# Design review of a nanobody against a DUF1905 domain-containing protein

The starting design is a 118-residue nanobody set against strands and loops of a DUF1905 domain-containing protein from Actinomycetes.

Target: MDVDFEARLRLWDARKHDSWTFVDLPTDLADEIADAAEGVSRGFGSVRVEATIGTTTWRTSIFPGAETYVLPIKAAVRRRESVEAGDVARVRLRLVDVDGPA

Starting design: QVQLQESGGGLVQAGGSLRLSCAASGTTSSIIETGWYRQAPGKEREFVATIYLLGVTKYADSVKGRFTISRDNAKNTVYLQMNSLKPEDTAVYYCAVETYLDDVWEYWGQGTQVTVSS

This is the structural model for those sequences.
Amino acid sequence: MDVDFEARLRLWDARKHDSWTFVDLPTDLADEIADAAEGVSRGFGSVRVEATIGTTTWRTSIFPGAETYVLPIKAAVRRRESVEAGDVARVRLRLVDVDGPA
Amino acid sequence: QVQLQESGGGLVQAGGSLRLSCAASGTTSSIIETGWYRQAPGKEREFVATIYLLGVTKYADSVKGRFTISRDNAKNTVYLQMNSLKPEDTAVYYCAVETYLDDVWEYWGQGTQVTVSS
């Protein structure tokens, strides 16, 4: 399953020394992903993805936030693609465990 | 790398309480989900409770209202408060984390035994 969306990077800082940069998935895409992931659940609510911003692809997971899935954007990706909190990025996700024929 | 150590298991009479701890060490800043799972002899491991990085919690139906998951970020420790314990809660309890690093998706503790006598 592949999805493509635009989202604004946002900073979340609930830990004194740790900051996280995230994007929120559109809720309609999150609903589609939740439905697709139900059949392959490992007991974890996080969904394994291959994410792409610009020319950089990396493996990560999306997980439940307050209203929708959130995608963490690690520092190496942000540096390579010159994006930061406040910017809008185009994001492509491929669900790793949910795909049918590989 | 993440290492997990469970503690707080033991023998308790039905109706009693226990508090499990899952202490994380290593690259803990990569953790996006910490959960508790349990496995009774001869059964498959089952989900008990989880807490996500941003504070959302989920519970298995069988433990809702009796178990509470919580997190102390300063100690890198996740707790499972288990109240109103039943003999069917007897199992080895494991904590596990999901990380967002691209090399390893998940890490598991060695488990702690919880035995609930009638």

Numbering is sequential along each chain, with no antibody scheme. The binder's CDR2 lies against target Trp12, Trp20, Phe22 and Phe63. Framework, CDR1 and CDR3 residues surround target Phe44, while CDR3 acids pair with target Arg48 and Lys74. All structures and outcomes here are computed, not measured.

1. Y100D with E106I yields a binder predicted to grip the target more firmly than the starting design. Binder Asp100 keeps target Trp20 but trades Pro72 and Thr60 for a backbone hydrogen bond to Lys74. Binder Ile106 gives up the salt bridge to target Arg48 and rests on target Phe44 and Pro101. Both edits are carried forward, their contributions unresolved.

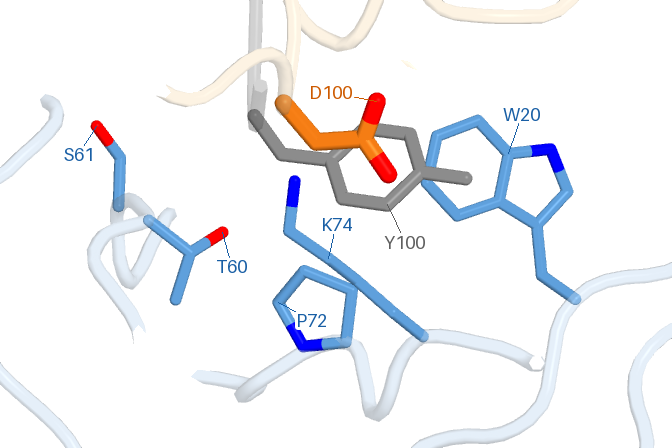
Y100D near target Trp20, Thr60 and Lys74, with the old side chain gray, the new one orange and target residues blue. Dashes in these pictures mark polar contacts in a single prediction; the discussion ignores those that don't recur across predictions.

2. With L54P and D102N, the binder is a far weaker predicted hit than the best design so far. Of the leucine's target partners, Trp12, Phe22, Gly65 and Val70, proline retains only Trp12. Binder Asn102 loses the salt bridge to target Lys74, and the pose shifts. Either loss could matter, and both edits are dropped.

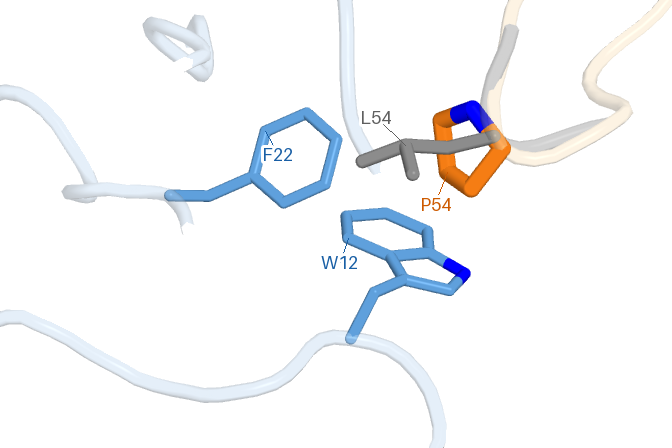
L54P by target Trp12 and Phe22, with the old binder laid onto the new pose.

3. Given E33A and Y52F, the binder is expected to bind better. Hydrogen bonds to target Ser46 and Gly45 disappear, but binder Phe52 and Thr50 now meet target Phe44, and binder Glu98 bonds to its backbone. Removing polar groups may let this loop settle against a more hydrophobic surface. Both edits are carried forward.

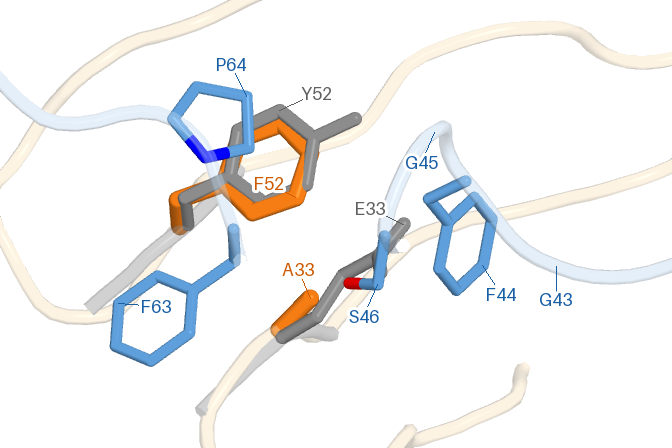
Y52F and E33A beside target Phe44, Gly45, Ser46 and Phe63.

4. V56S with D102Y gives a looser predicted grip than the best design so far. Binder Ser56 exchanges packing against target Pro64 and Gly65 for a hydrogen bond to the Gly65 backbone. Binder Tyr102 lies against target Arg48, Arg59 and Val96, but CDR3 backbone bonds to target Arg48 and Lys74 vanish. Neither edit is kept.

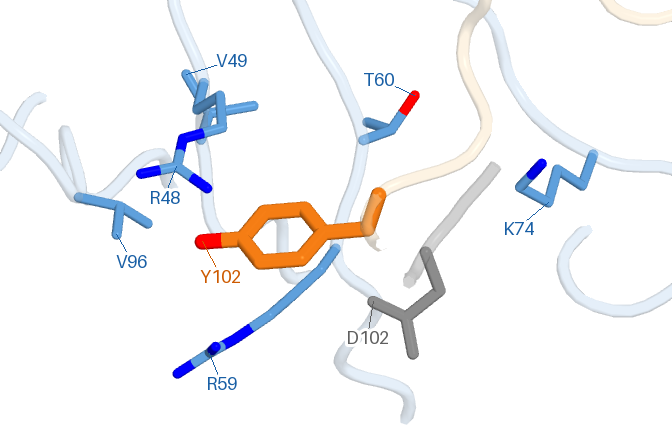
D102Y among target Arg48, Arg59 and Val96.

5. The binder with S30V and I32S is modelled as a much weaker hit. Binder Val30 picks up target Trp20, while binder Ser32 loses that ring and retains only Phe63. Serine is probably too small and polar to span the two aromatics, though its effect is not isolated. Both edits are discarded.

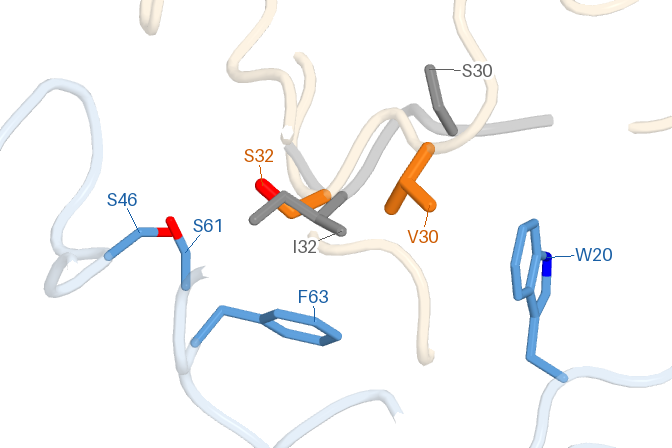
I32S and S30V near target Trp20 and Phe63.

6. If given F52Y and L54D, the binder is expected to bind far worse. Binder Tyr52 keeps its packing partners and bonds to the target Phe44 backbone. Binder Asp54 forms a salt bridge with target Arg10 but leaves Phe22 and Val70. Placing a charge on this hydrophobic patch plausibly costs more than the bridge returns. Neither edit stays.

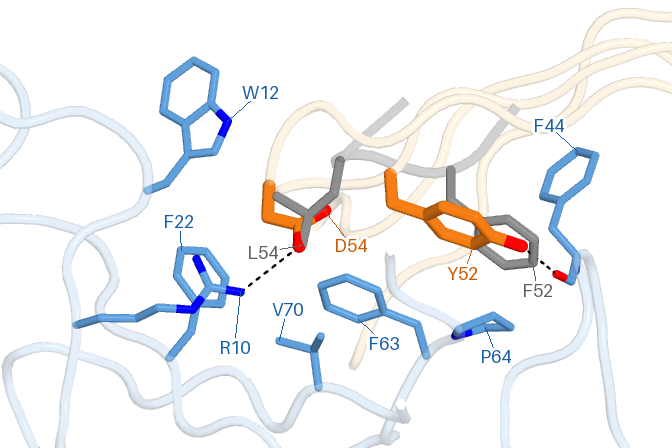
L54D and F52Y with target Arg10, Trp12, Phe22 and Phe44.

7. S29K with L54Y yields a binder computed to hold less firmly. Binder Lys29 pairs with target Asp18, and binder Tyr54 still reaches target Trp12, Phe22 and Val70. However, binder Leu53 loses target Phe63 and binder Val56 loses target Pro64, suggesting that the larger ring disturbs its neighbours. The pair is dropped.

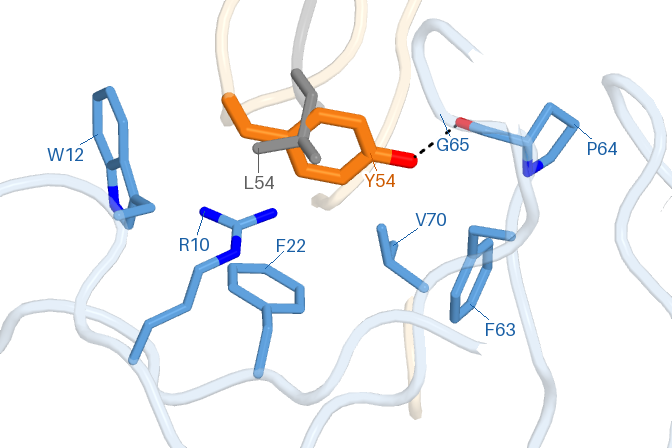
L54Y among target Trp12, Phe22, Pro64 and Val70.

8. With I32L and F52N, the predicted hit is far weaker than the best design so far. Binder Leu32 retains target Trp20 and Phe63. Binder Asn52 bonds to the target Pro64 backbone but no longer reaches Phe44, and the pose moves. The missing aromatic ring seems the likelier cause. Neither edit is kept.

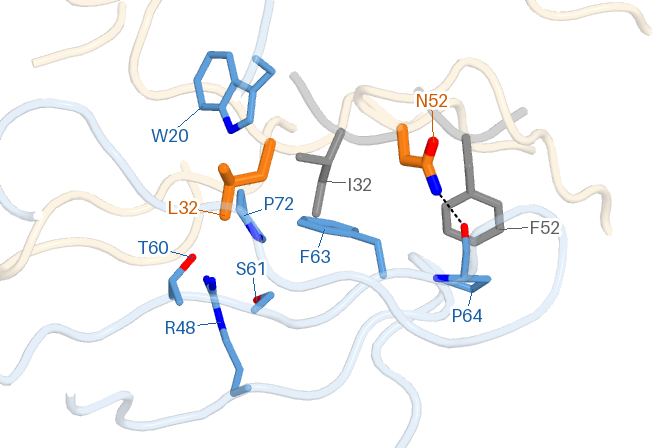
I32L and F52N near target Trp20, Phe63 and Pro64.

9. Given V56T and D102N, the binder is predicted to bind worse. Binder Thr56 stays on target Pro64 and bonds to the Gly65 backbone, while binder Asn102 loses its backbone bond to target Arg48. Added polarity at 56 or lost charge at 102 could be responsible. Both are set aside.

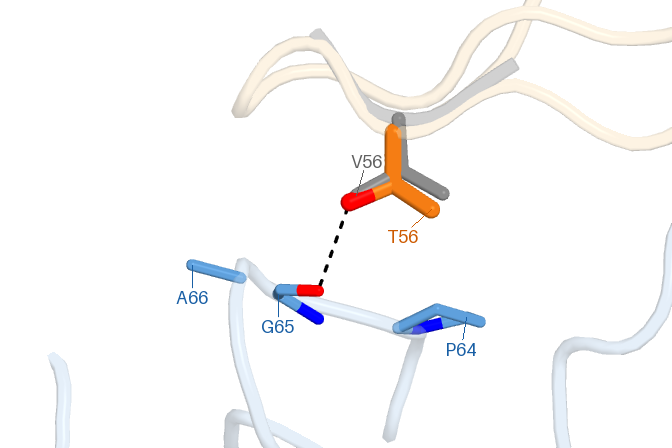
V56T beside target Pro64, Gly65 and Ala66.

10. G35R with L54P produces a less firm modelled grip. Binder Arg35 hydrogen-bonds to target Ser46, but binder Pro54 again loses target Phe22 and Val70. The pose shifts, and binder Ile32 leaves target Trp20 and Phe63. Proline's short reach and constrained backbone may suit this site poorly. The edits are dropped.

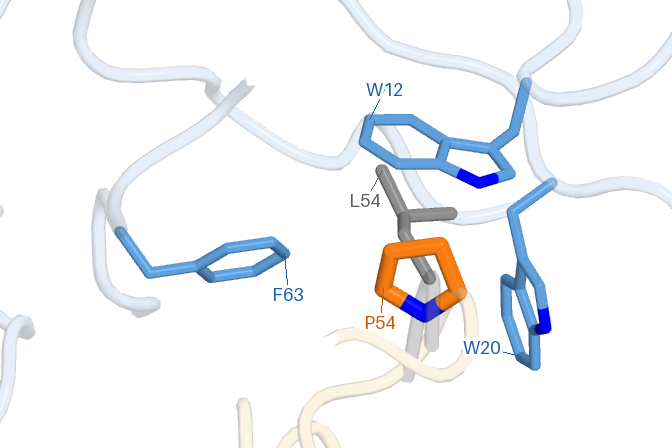
L54P near target Trp12, Trp20 and Phe63, with the old binder superimposed on the new pose.

11. The binder with I32L and A96G is predicted to be comparable to the best design so far. Binder Leu32 keeps target Trp20 and Phe63 and adds Ser61 and Pro72, whereas binder Gly96 only grazes target Phe44. The effects may cancel, or both may be small. Neither edit is adopted.

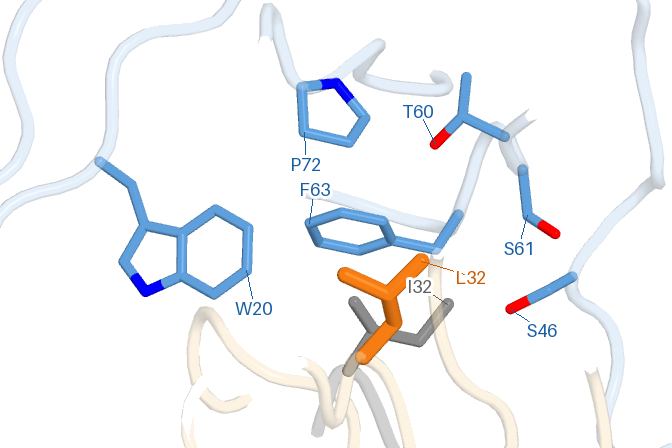
I32L among target Trp20, Ser61, Phe63 and Pro72.

12. If given E98Y and D103G, the binder is expected to bind worse. Binder Tyr98 spreads over the target loop and bonds to Ser61, but loses the glutamate's hydrogen bonds to target Phe44 and Ser46. Binder Tyr37 also loses its bond to target Gly43. Binder position 103 makes no lasting contact either way, although glycine could loosen CDR3. Both edits are discarded.

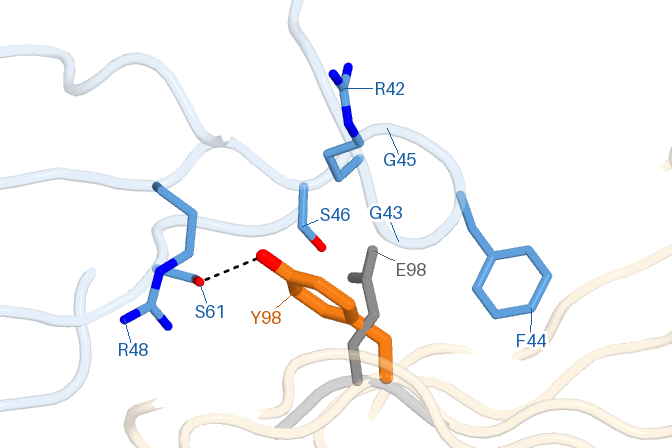
E98Y with target Arg42, Phe44, Ser46 and Ser61.

13. T34F with I106G yields a binder predicted to grip far less firmly. Binder Gly106 loses target Arg42, while binder Phe34, like the threonine, only brushes target Phe44. Elsewhere, binder Ile32 leaves target Trp20 and binder Phe47 leaves target Phe44. The edited residues' own contacts hardly explain so large a drop. Neither edit stays.

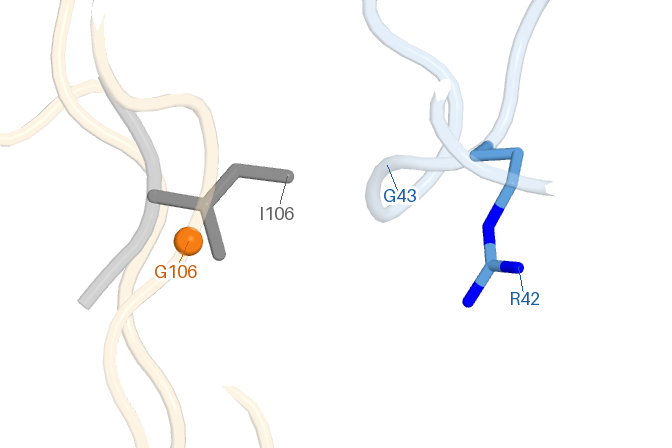
I106G beside target Arg42 and Gly43.

14. With G35S and V97I, the computed hit is on a par with the best design so far. Binder Ser35 skims target Phe44 as glycine did, and binder Ile97 loses an already marginal contact with it. Both positions appear peripheral, and the edits are not retained.

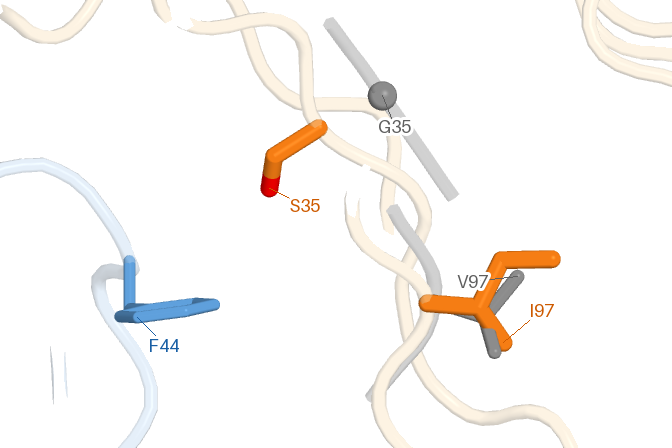
G35S and V97I near target Phe44.

15. Given K58R and D102T, the binder is expected to bind about as well as before. Binder Arg58, like the lysine, only grazes target Phe44 and Pro64. Binder Thr102 preserves the backbone bond to target Arg48, which needs no side-chain charge. The best design so far is unchanged.

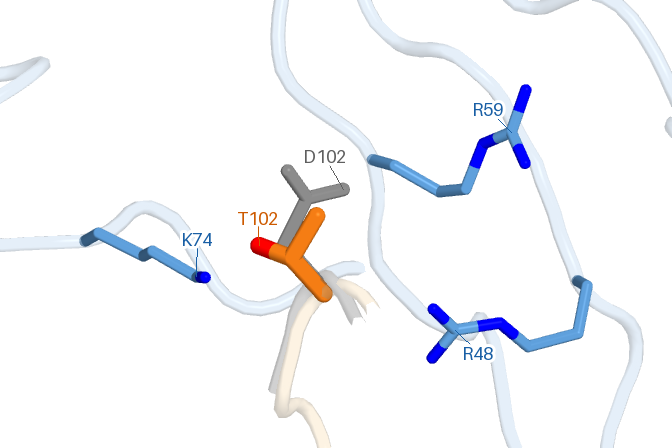
D102T near target Arg48, Arg59 and Lys74.

16. F52W with D100N yields a firmer predicted grip than the best design so far. Binder Trp52 keeps target Phe44, Phe63 and Pro64 and extends over Gly45 and Ser46. Binder Asn100 trades target Trp20 and Lys74 for hydrogen bonds to Arg48 and Thr60. The CDR3 backbone now bonds to target Arg42, and binder Asp102 forms a salt bridge with target Arg48. The broader ring, the rearranged bonds or both may help, and both edits are kept.

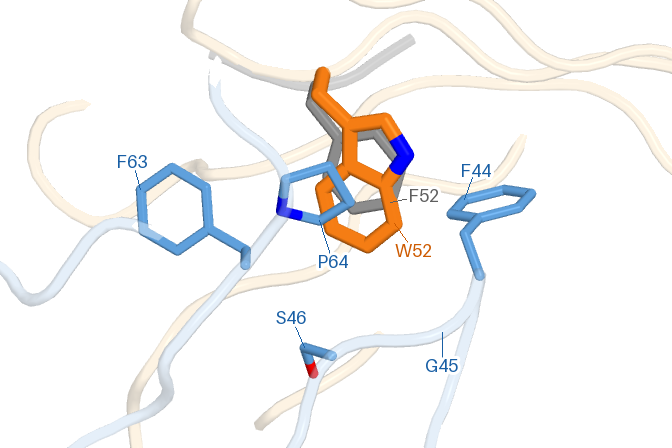
F52W among target Phe44, Gly45, Ser46, Phe63 and Pro64.

Design 16 is the best overall. It carries E33A, Y52W, Y100N and E106I, has a confidently modelled interface, and is predicted to bind far better than the starting design.

Final design: QVQLQESGGGLVQAGGSLRLSCAASGTTSSIIATGWYRQAPGKEREFVATIWLLGVTKYADSVKGRFTISRDNAKNTVYLQMNSLKPEDTAVYYCAVETNLDDVWIYWGQGTQVTVSS

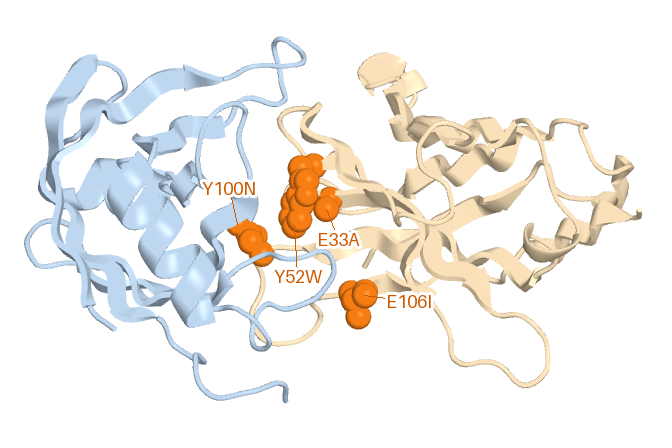
The final complex, with the target pale blue, the binder pale orange and side chains that differ from the start as orange spheres.

The predictions favor hydrophobic coverage of the target's aromatics, though paired edits make each positional preference an inference. Binder position 52 suits a large aromatic spanning target Phe44 and Phe63, alongside a small residue at binder position 33. Binder Leu54 fits target Trp12, Phe22 and Val70, binder Val56 covers target Pro64, and isoleucine or leucine at binder position 32 bridges target Trp20 and Phe63. Polar contacts are favored in CDR3, from binder Glu98 to the target Phe44 backbone and Ser46, and from binder Asn100 and Asp102 to target Thr60 and Arg48.

On the binder, the predictions argue against small polar residues at 32, 52 and 56, against proline, aspartate or tyrosine at 54, and more tentatively against tyrosine at 98 or glycine at 106. They generally favor preserving this hydrophobic packing over trading it for a new hydrogen bond or salt bridge.